# A two-helix minibinder on an MmcQ/YjbR protein surface

The surface covered by this binder was a patchwork of strands and loops, with exposed aromatic rings, a polar loop and several basic side chains. It belonged to an MmcQ/YjbR family DNA-binding protein from Bacillota. The binder was a 63-residue chain of two helices joined by a loop.

Target sequence: MEKSMIAQRIATFKAFGETFKGAKVYFRDDWEVFYFDLQGKMFGMMSDQAGEDAIITLKNLPEKNEELREMYKDIVIPGYYANKTHWNSIKLSSPEVSDEEIKQMITISYQLVYQKLTKKQKAEVDGE

Starting binder sequence: MKKKEKEIEALEAIIEVLDKMLDAVERLADKSGGSSEKLDEILEKLFQPAVKTYKRLERVKKQ

Backbone model:
Amino acid sequence: MEKSMIAQRIATFKAFGETFKGAKVYFRDDWEVFYFDLQGKMFGMMSDQAGEDAIITLKNLPEKNEELREMYKDIVIPGYYANKTHWNSIKLSSPEVSDEEIKQMITISYQLVYQKLTKKQKAEVDGE
Amino acid sequence: MKKKEKEIEALEAIIEVLDKMLDAVERLADKSGGSSEKLDEILEKLFQPAVKTYKRLERVKKQ
Repeated sequence: MEKSMIAQRIATFKAFGETFKGAKVYFRDDWEVFYFDLQGKMFGMMSDQAGEDAIITLKNLPEKNEELREMYKDIVIPGYYANKTHWNSIKLSSPEVSDEEIKQMITISYQLVYQKLTKKQKAEVDGE
Repeated sequence: MKKKEKEIEALEAIIEVLDKMLDAVERLADKSGGSSEKLDEILEKLFQPAVKTYKRLERVKKQ
């Protein structure tokens, strides 16, 4: 995949992450990644620079993470920068995982973090 | 063994330890029926060195 197309993916997923209620996506200078924030909790991390090593790291159920790694060998890998049981990284340079599939994975990651919020935090998120 | 390879091995060993600590904290948060502020602070404090160690590993591999 060309660098410009990878850059388009990064912009697309940053924008998509910002569409969720209560979600913010911003560059963390200290971590050098785009940080997907819900009520101060991480629901994703994404490379800011387009390149062959660009990844998005997302939370999923451990069993689902294993299934995705088997389905997309060497493209979906145990989470970089995060816990390998609860997080996977997806290589953005590969077209094998479609934009729609990655958006579904972002949605799942958001939902898993949302489910762990307190009732007060959920009410704050729902009011947005 | 080359100096570069020894550094990579050390960084990978640090990552392995951090991964185990992160997994333990995530499991504790799940058992408590959600996260607490204290557990969230611990996760943040563990993610910080994990991200930095991975970033250092990436740089060493490119040298």

At the outset, the binder's first helix lay against target N83, K84, H86 and W87, while its second covered target W31, M42, Y80 and Y81. All structures were computed, and the binding effects estimated from them have not been tested by experiment. Each trial applied one or more swaps to the parent, meaning the best design up to that point.

## 1. G34Q

Glutamine in place of the binder's loop glycine was predicted to be harmless but no help, and the parent stayed. G34 had only grazed target K116. Q34 also brushed target L117 and K119, apparently too lightly to matter.

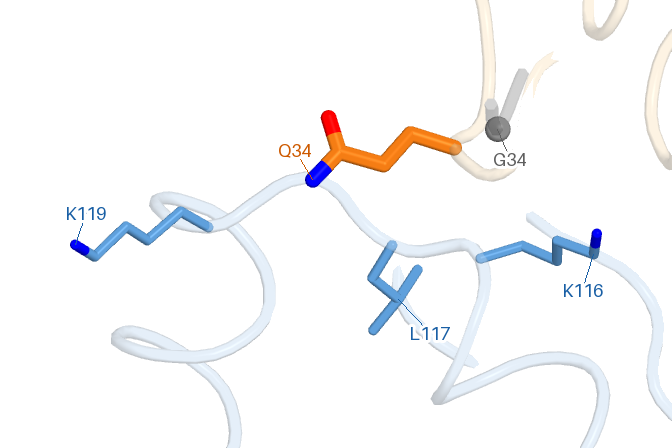
G34Q, with the old side chain in gray, the new one in orange and target K116, L117 and K119 in blue. Only one of the repeated predictions is pictured each time, with dashes for its possible hydrogen bonds; only those that persist from model to model count as bonds in the text.

## 2. E44M

This swap in the second helix was predicted to destabilize the complex and was dropped. Binder E44 had formed a salt bridge with target R28, which neutral methionine could not reproduce. Losing that pairing was a plausible cause, although the variant could not be placed reliably on the target.

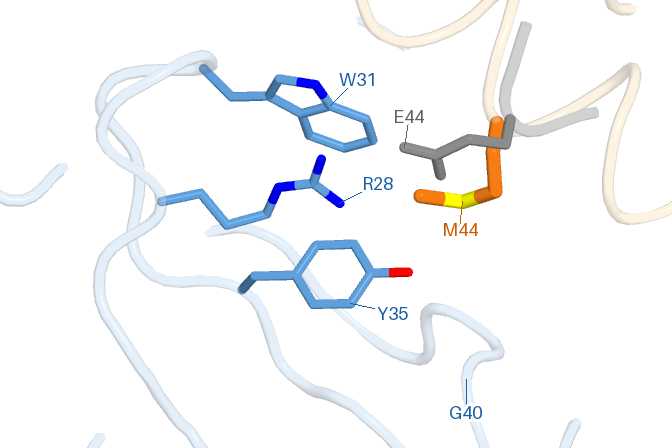
E44M beside target R28, W31, Y35 and G40.

## 3. E26Y

With tyrosine at position 26 of the first helix, the design was predicted to bind better and became the parent. The glutamate had formed a salt bridge with target K59, rested against H86 and hydrogen-bonded to W87. Tyrosine gave up the salt bridge, kept the other interactions and added packing against target N83.

Elsewhere, binder D23 gained hydrogen bonds to target N83 and T85, and binder S35 to the backbone of target K116. A broad ring with a polar tip, together with these gains, seemed to outweigh the lost charge pair.

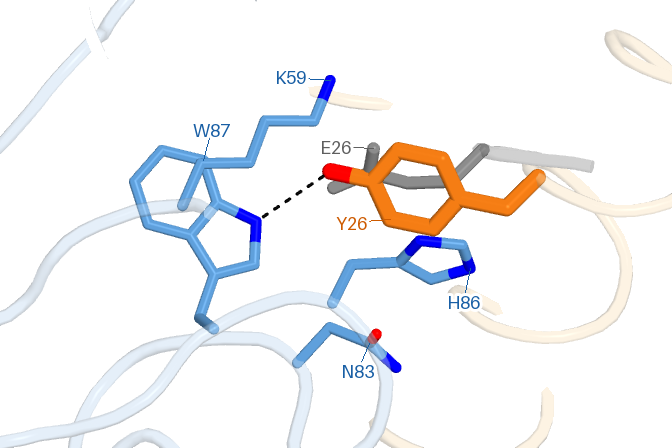
E26Y among target K59, N83, H86 and W87.

## 4. Y26G

Replacing the new tyrosine with glycine was predicted to be very harmful, so Y26 remained. No dependable binding pose emerged. Glycine had no side chain to lay against target N83 and H86 or to bond with W87, and its flexibility may also have weakened the helix.

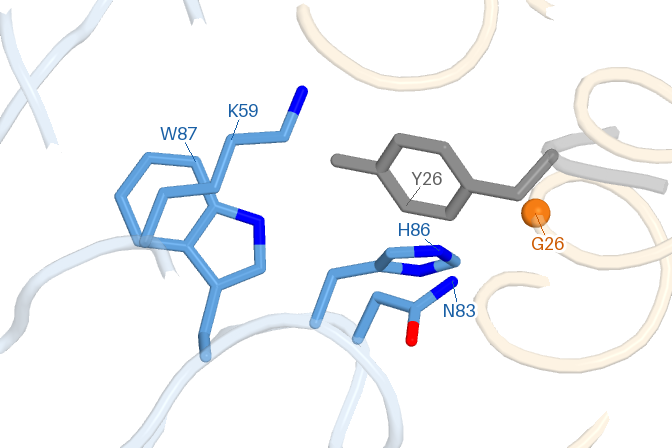
Y26G with target K59, N83, H86 and W87.

## 5. A50R

The variant with arginine at position 50 of the second helix was predicted to bind far worse and was discarded. Alanine had scarcely reached target Y81, whereas arginine hydrogen-bonded to the backbone of target G79, Y80, Y81 and A82 and pressed against A82.

However, its positive charge sat near target K84. Binder D19 also lost a hydrogen bond to target N83, and binder V51 lost contact with target M45. Repulsion and these disturbances probably cost more than the new bonds returned.

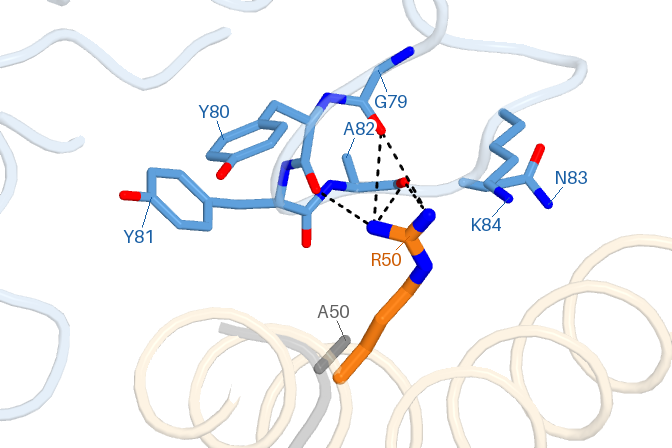
A50R beside the target loop from G79 to K84.

## 6. A50I

Isoleucine at the same position was predicted to stabilize the complex, and the swap was carried forward. It turned alanine's glancing contact with target Y81 into real packing. Binder D40 also settled against target K41, and binder K55 bonded to the backbone of target W31.

The contact between binder V51 and target M45 disappeared here too, so that loss alone could hardly explain the arginine result. The site appeared to suit moderate, uncharged bulk.

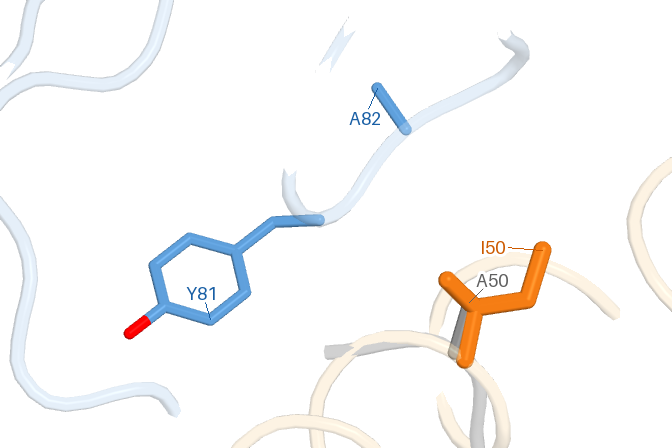
A50I next to target Y81 and A82.

## 7. D19H+Q48W

Together, these swaps, one in each helix, were predicted to destabilize the complex severely, and neither was kept. In the parent, binder D19 had hydrogen-bonded to target N83 and the backbone of K84, while binder Q48 had bonded to target R28 and W31. Bulkier rings may have disrupted either polar network, but the variant's pose was uncertain and the effects could not be separated.

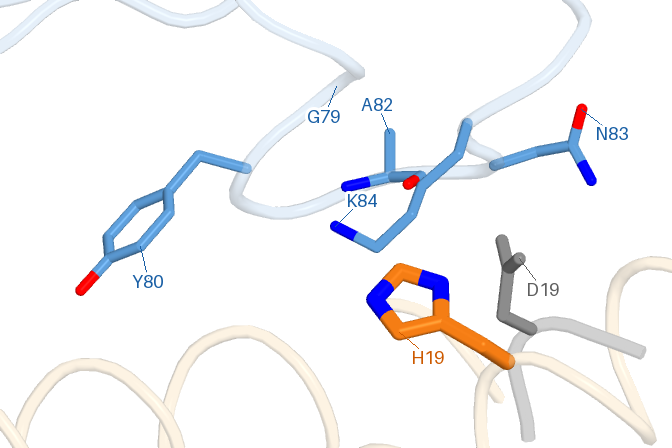
D19H with target G79, Y80, A82, N83 and K84.

## 8. D23Q

Glutamine at position 23 of the first helix was predicted to be strongly harmful, leaving the parent in place. The aspartate had hydrogen-bonded to target N83 and T85. Glutamine can also form hydrogen bonds, but it is longer and neutral. Either difference might have mattered, and no trustworthy pose was available to distinguish them.

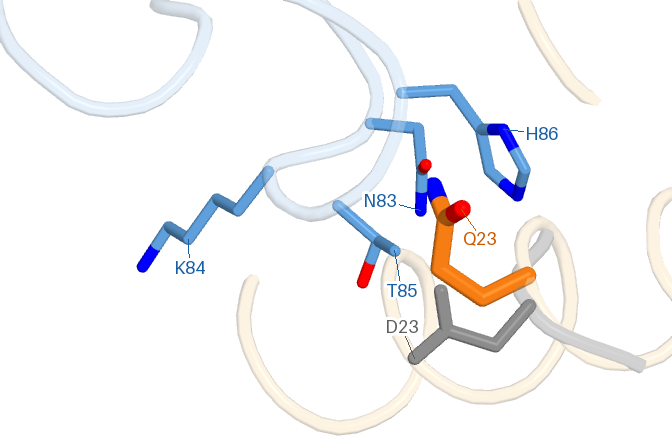
D23Q, with the variant laid onto the parent's pose, near target N83, K84, T85 and H86.

## 9. D40M+F47A

This pair of swaps in the second helix gave a design that was predicted to bind much worse, and it was set aside. M40 still lay against target K41 but lacked the aspartate's salt bridge. Binder F47 had nestled among target W31, M42, A82 and W87, of which alanine reached only W31.

Hydrogen bonds from the binder's D19 backbone to target N83 and from binder E58 to target Y80 also vanished. Both the vacated hydrophobic patch and the lost charge pair could have contributed.

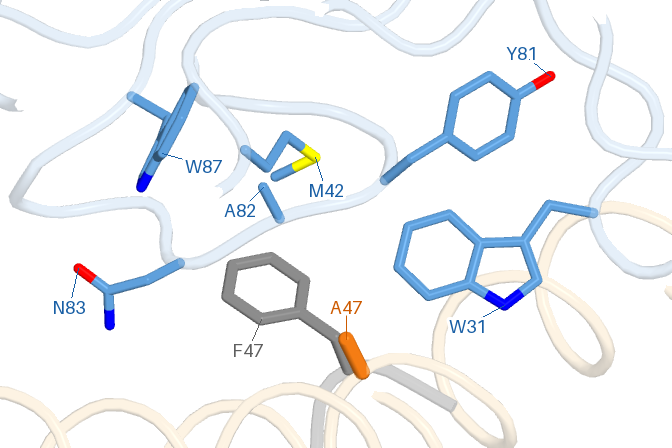
F47A among target W31, M42, Y81, A82, N83 and W87.

## 10. D23L

Leucine at position 23 was predicted to destabilize the complex greatly, and aspartate was retained. Hydrogen bonds to target N83 and T85 gave way to simple packing against T85. Taken with the glutamine result, this suggested that the polar loop favored a short, charged hydrogen-bond acceptor.

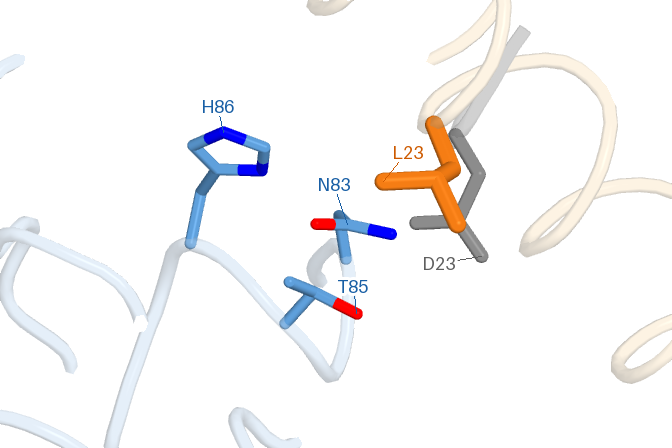
D23L facing target N83, T85 and H86.

## 11. S35W

Placing tryptophan at position 35 in the binder's loop was predicted to be very harmful, and the swap was rejected. The backbone hydrogen bond with target K116 survived, and the ring lay against target K41 and K116, but serine's hydrogen bond to K41 was gone. That loss, or the difficulty of fitting a large ring into the turn, may have outweighed the added packing.

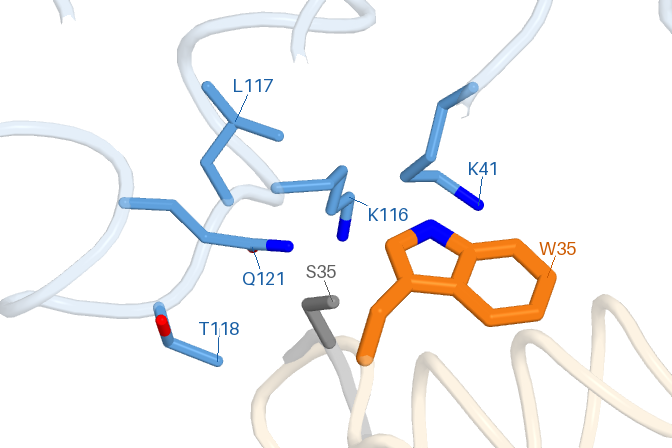
S35W with target K41, K116, L117, T118 and Q121.

## 12. Y26V

With valine at position 26, the design was predicted to bind far worse, so the parent stood. Valine still touched target N83 and H86 but could not hydrogen-bond to W87. Farther along the helix, binder D19 lost its hydrogen bonds to target N83 and K84. Across the residues tried at position 26, long reach combined with a polar tip appeared important.

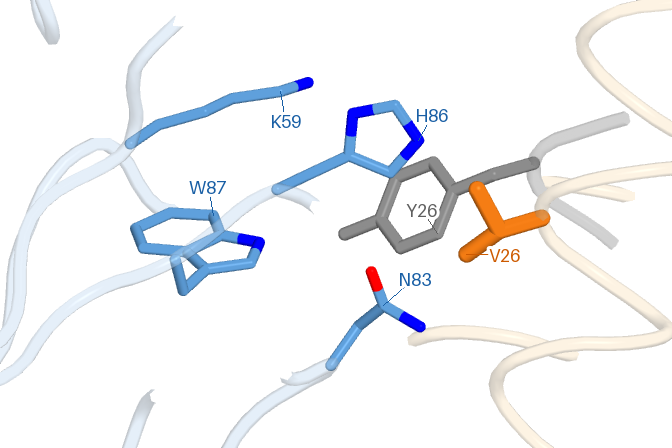
Y26V against target K59, N83, H86 and W87.

## 13. L22I+E58D

These conservative swaps were jointly predicted to be helpful, and both entered the parent. In the first helix, I22 contacted target N83 as leucine had. In the second, the shorter D58 preserved hydrogen bonds to target Y80 and Y81 while shifting its packing from Y81 to Y80.

Binder Y26 now met target K59, binder V51 regained target M45, and binder K55 bonded to the backbone of target E32, although binder I50 no longer packed against target Y81. A small resettling of the interface may have produced the gain, which could not be assigned to either swap alone.

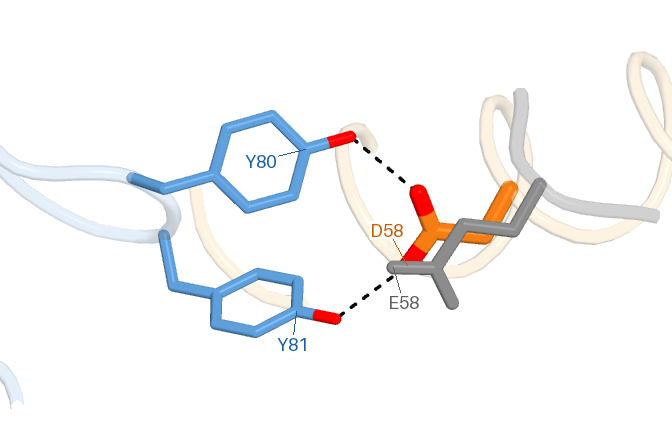
E58D beside target Y80 and Y81.

## 14. G34Q

Repeated on the new parent, this loop swap was predicted to leave binding essentially unchanged, and glycine stayed. Neither residue held a lasting contact with the target, consistent with a position at the edge of the interface.

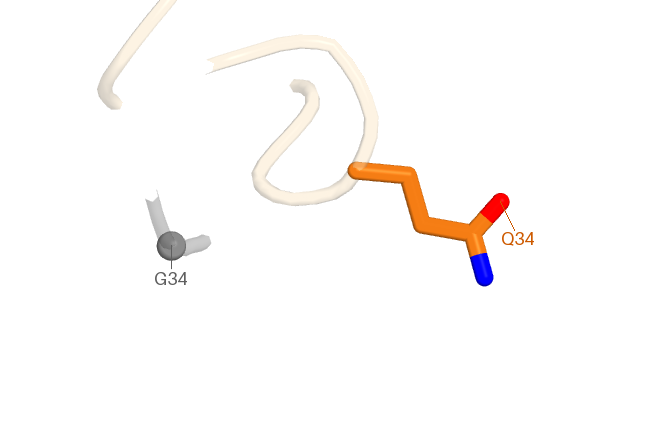
G34Q, with the parent laid onto the new pose and no target residue near enough to draw.

## 15. D19H+F47Y

The combination was predicted to destabilize the complex markedly and was not adopted. Its placement on the target was unresolved. Histidine may have disturbed the bonds from binder D19 to target N83 and K84, while tyrosine would have added a hydroxyl where binder F47 met target W31, M42, A82 and W87. D19H had now appeared in two unfavorable pairs but never alone, so its share remained unknown.

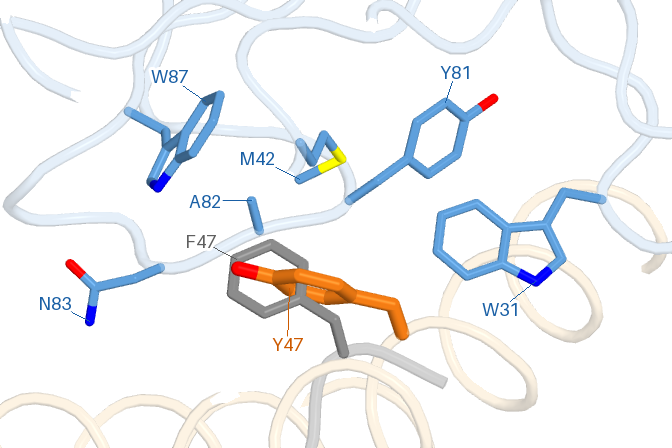
F47Y among target W31, M42, Y81, A82, N83 and W87.

## 16. K6R

Exchanging lysine for arginine early in the first helix was predicted to make no appreciable difference, and the parent was kept. The swap conserved the charge, and neither side chain engaged the target persistently.

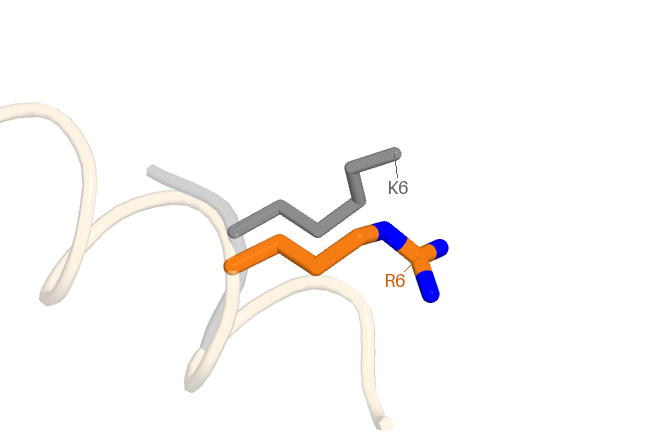
K6R, with no target residue close enough to be shown.

## What this surface favored

The best design came from trial 13 and carried L22I+E26Y+A50I+E58D. It was predicted to bind far better than the starting design, and its interface was modeled with confidence.

Final binder sequence: MKKKEKEIEALEAIIEVLDKMIDAVYRLADKSGGSSEKLDEILEKLFQPIVKTYKRLDRVKKQ

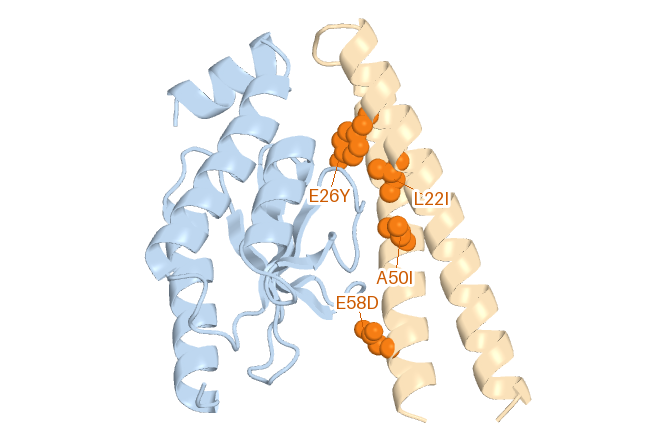
The whole final complex, with the target in pale blue, the binder in pale orange and the side chains that differ from the start as orange spheres.

On the binder's first helix, the predictions favored polar complementarity: aspartate at 23 for target N83 and T85, and tyrosine at 26 to pack against target K59, N83 and H86 while bonding to W87. Binder D19 extended this network to target K84, although it was only ever changed alongside another residue.

On the second helix, they favored a hydrophobic center, with binder F47, V51 and Y54 covering the patch around target W31, M42, Y80 and Y81, and a moderate aliphatic residue at 50. Around it, binder D40 paired with target K41, Q48 bonded to target R28 and W31, and D58 to target Y80 and Y81. Glutamate was preferred to methionine at 44, though its salt bridge was absent from the final model. Support for I22, D40, F47, Q48 and D58 came from paired swaps, and for V51 and Y54 from contacts alone.

Binder positions 6 and 34 tolerated the swaps tried. The predictions argued against small side chains at 26, longer neutral or nonpolar ones at 23, a bulky ring at 35 and a positive charge at 50 near target K84, even when such changes added contacts.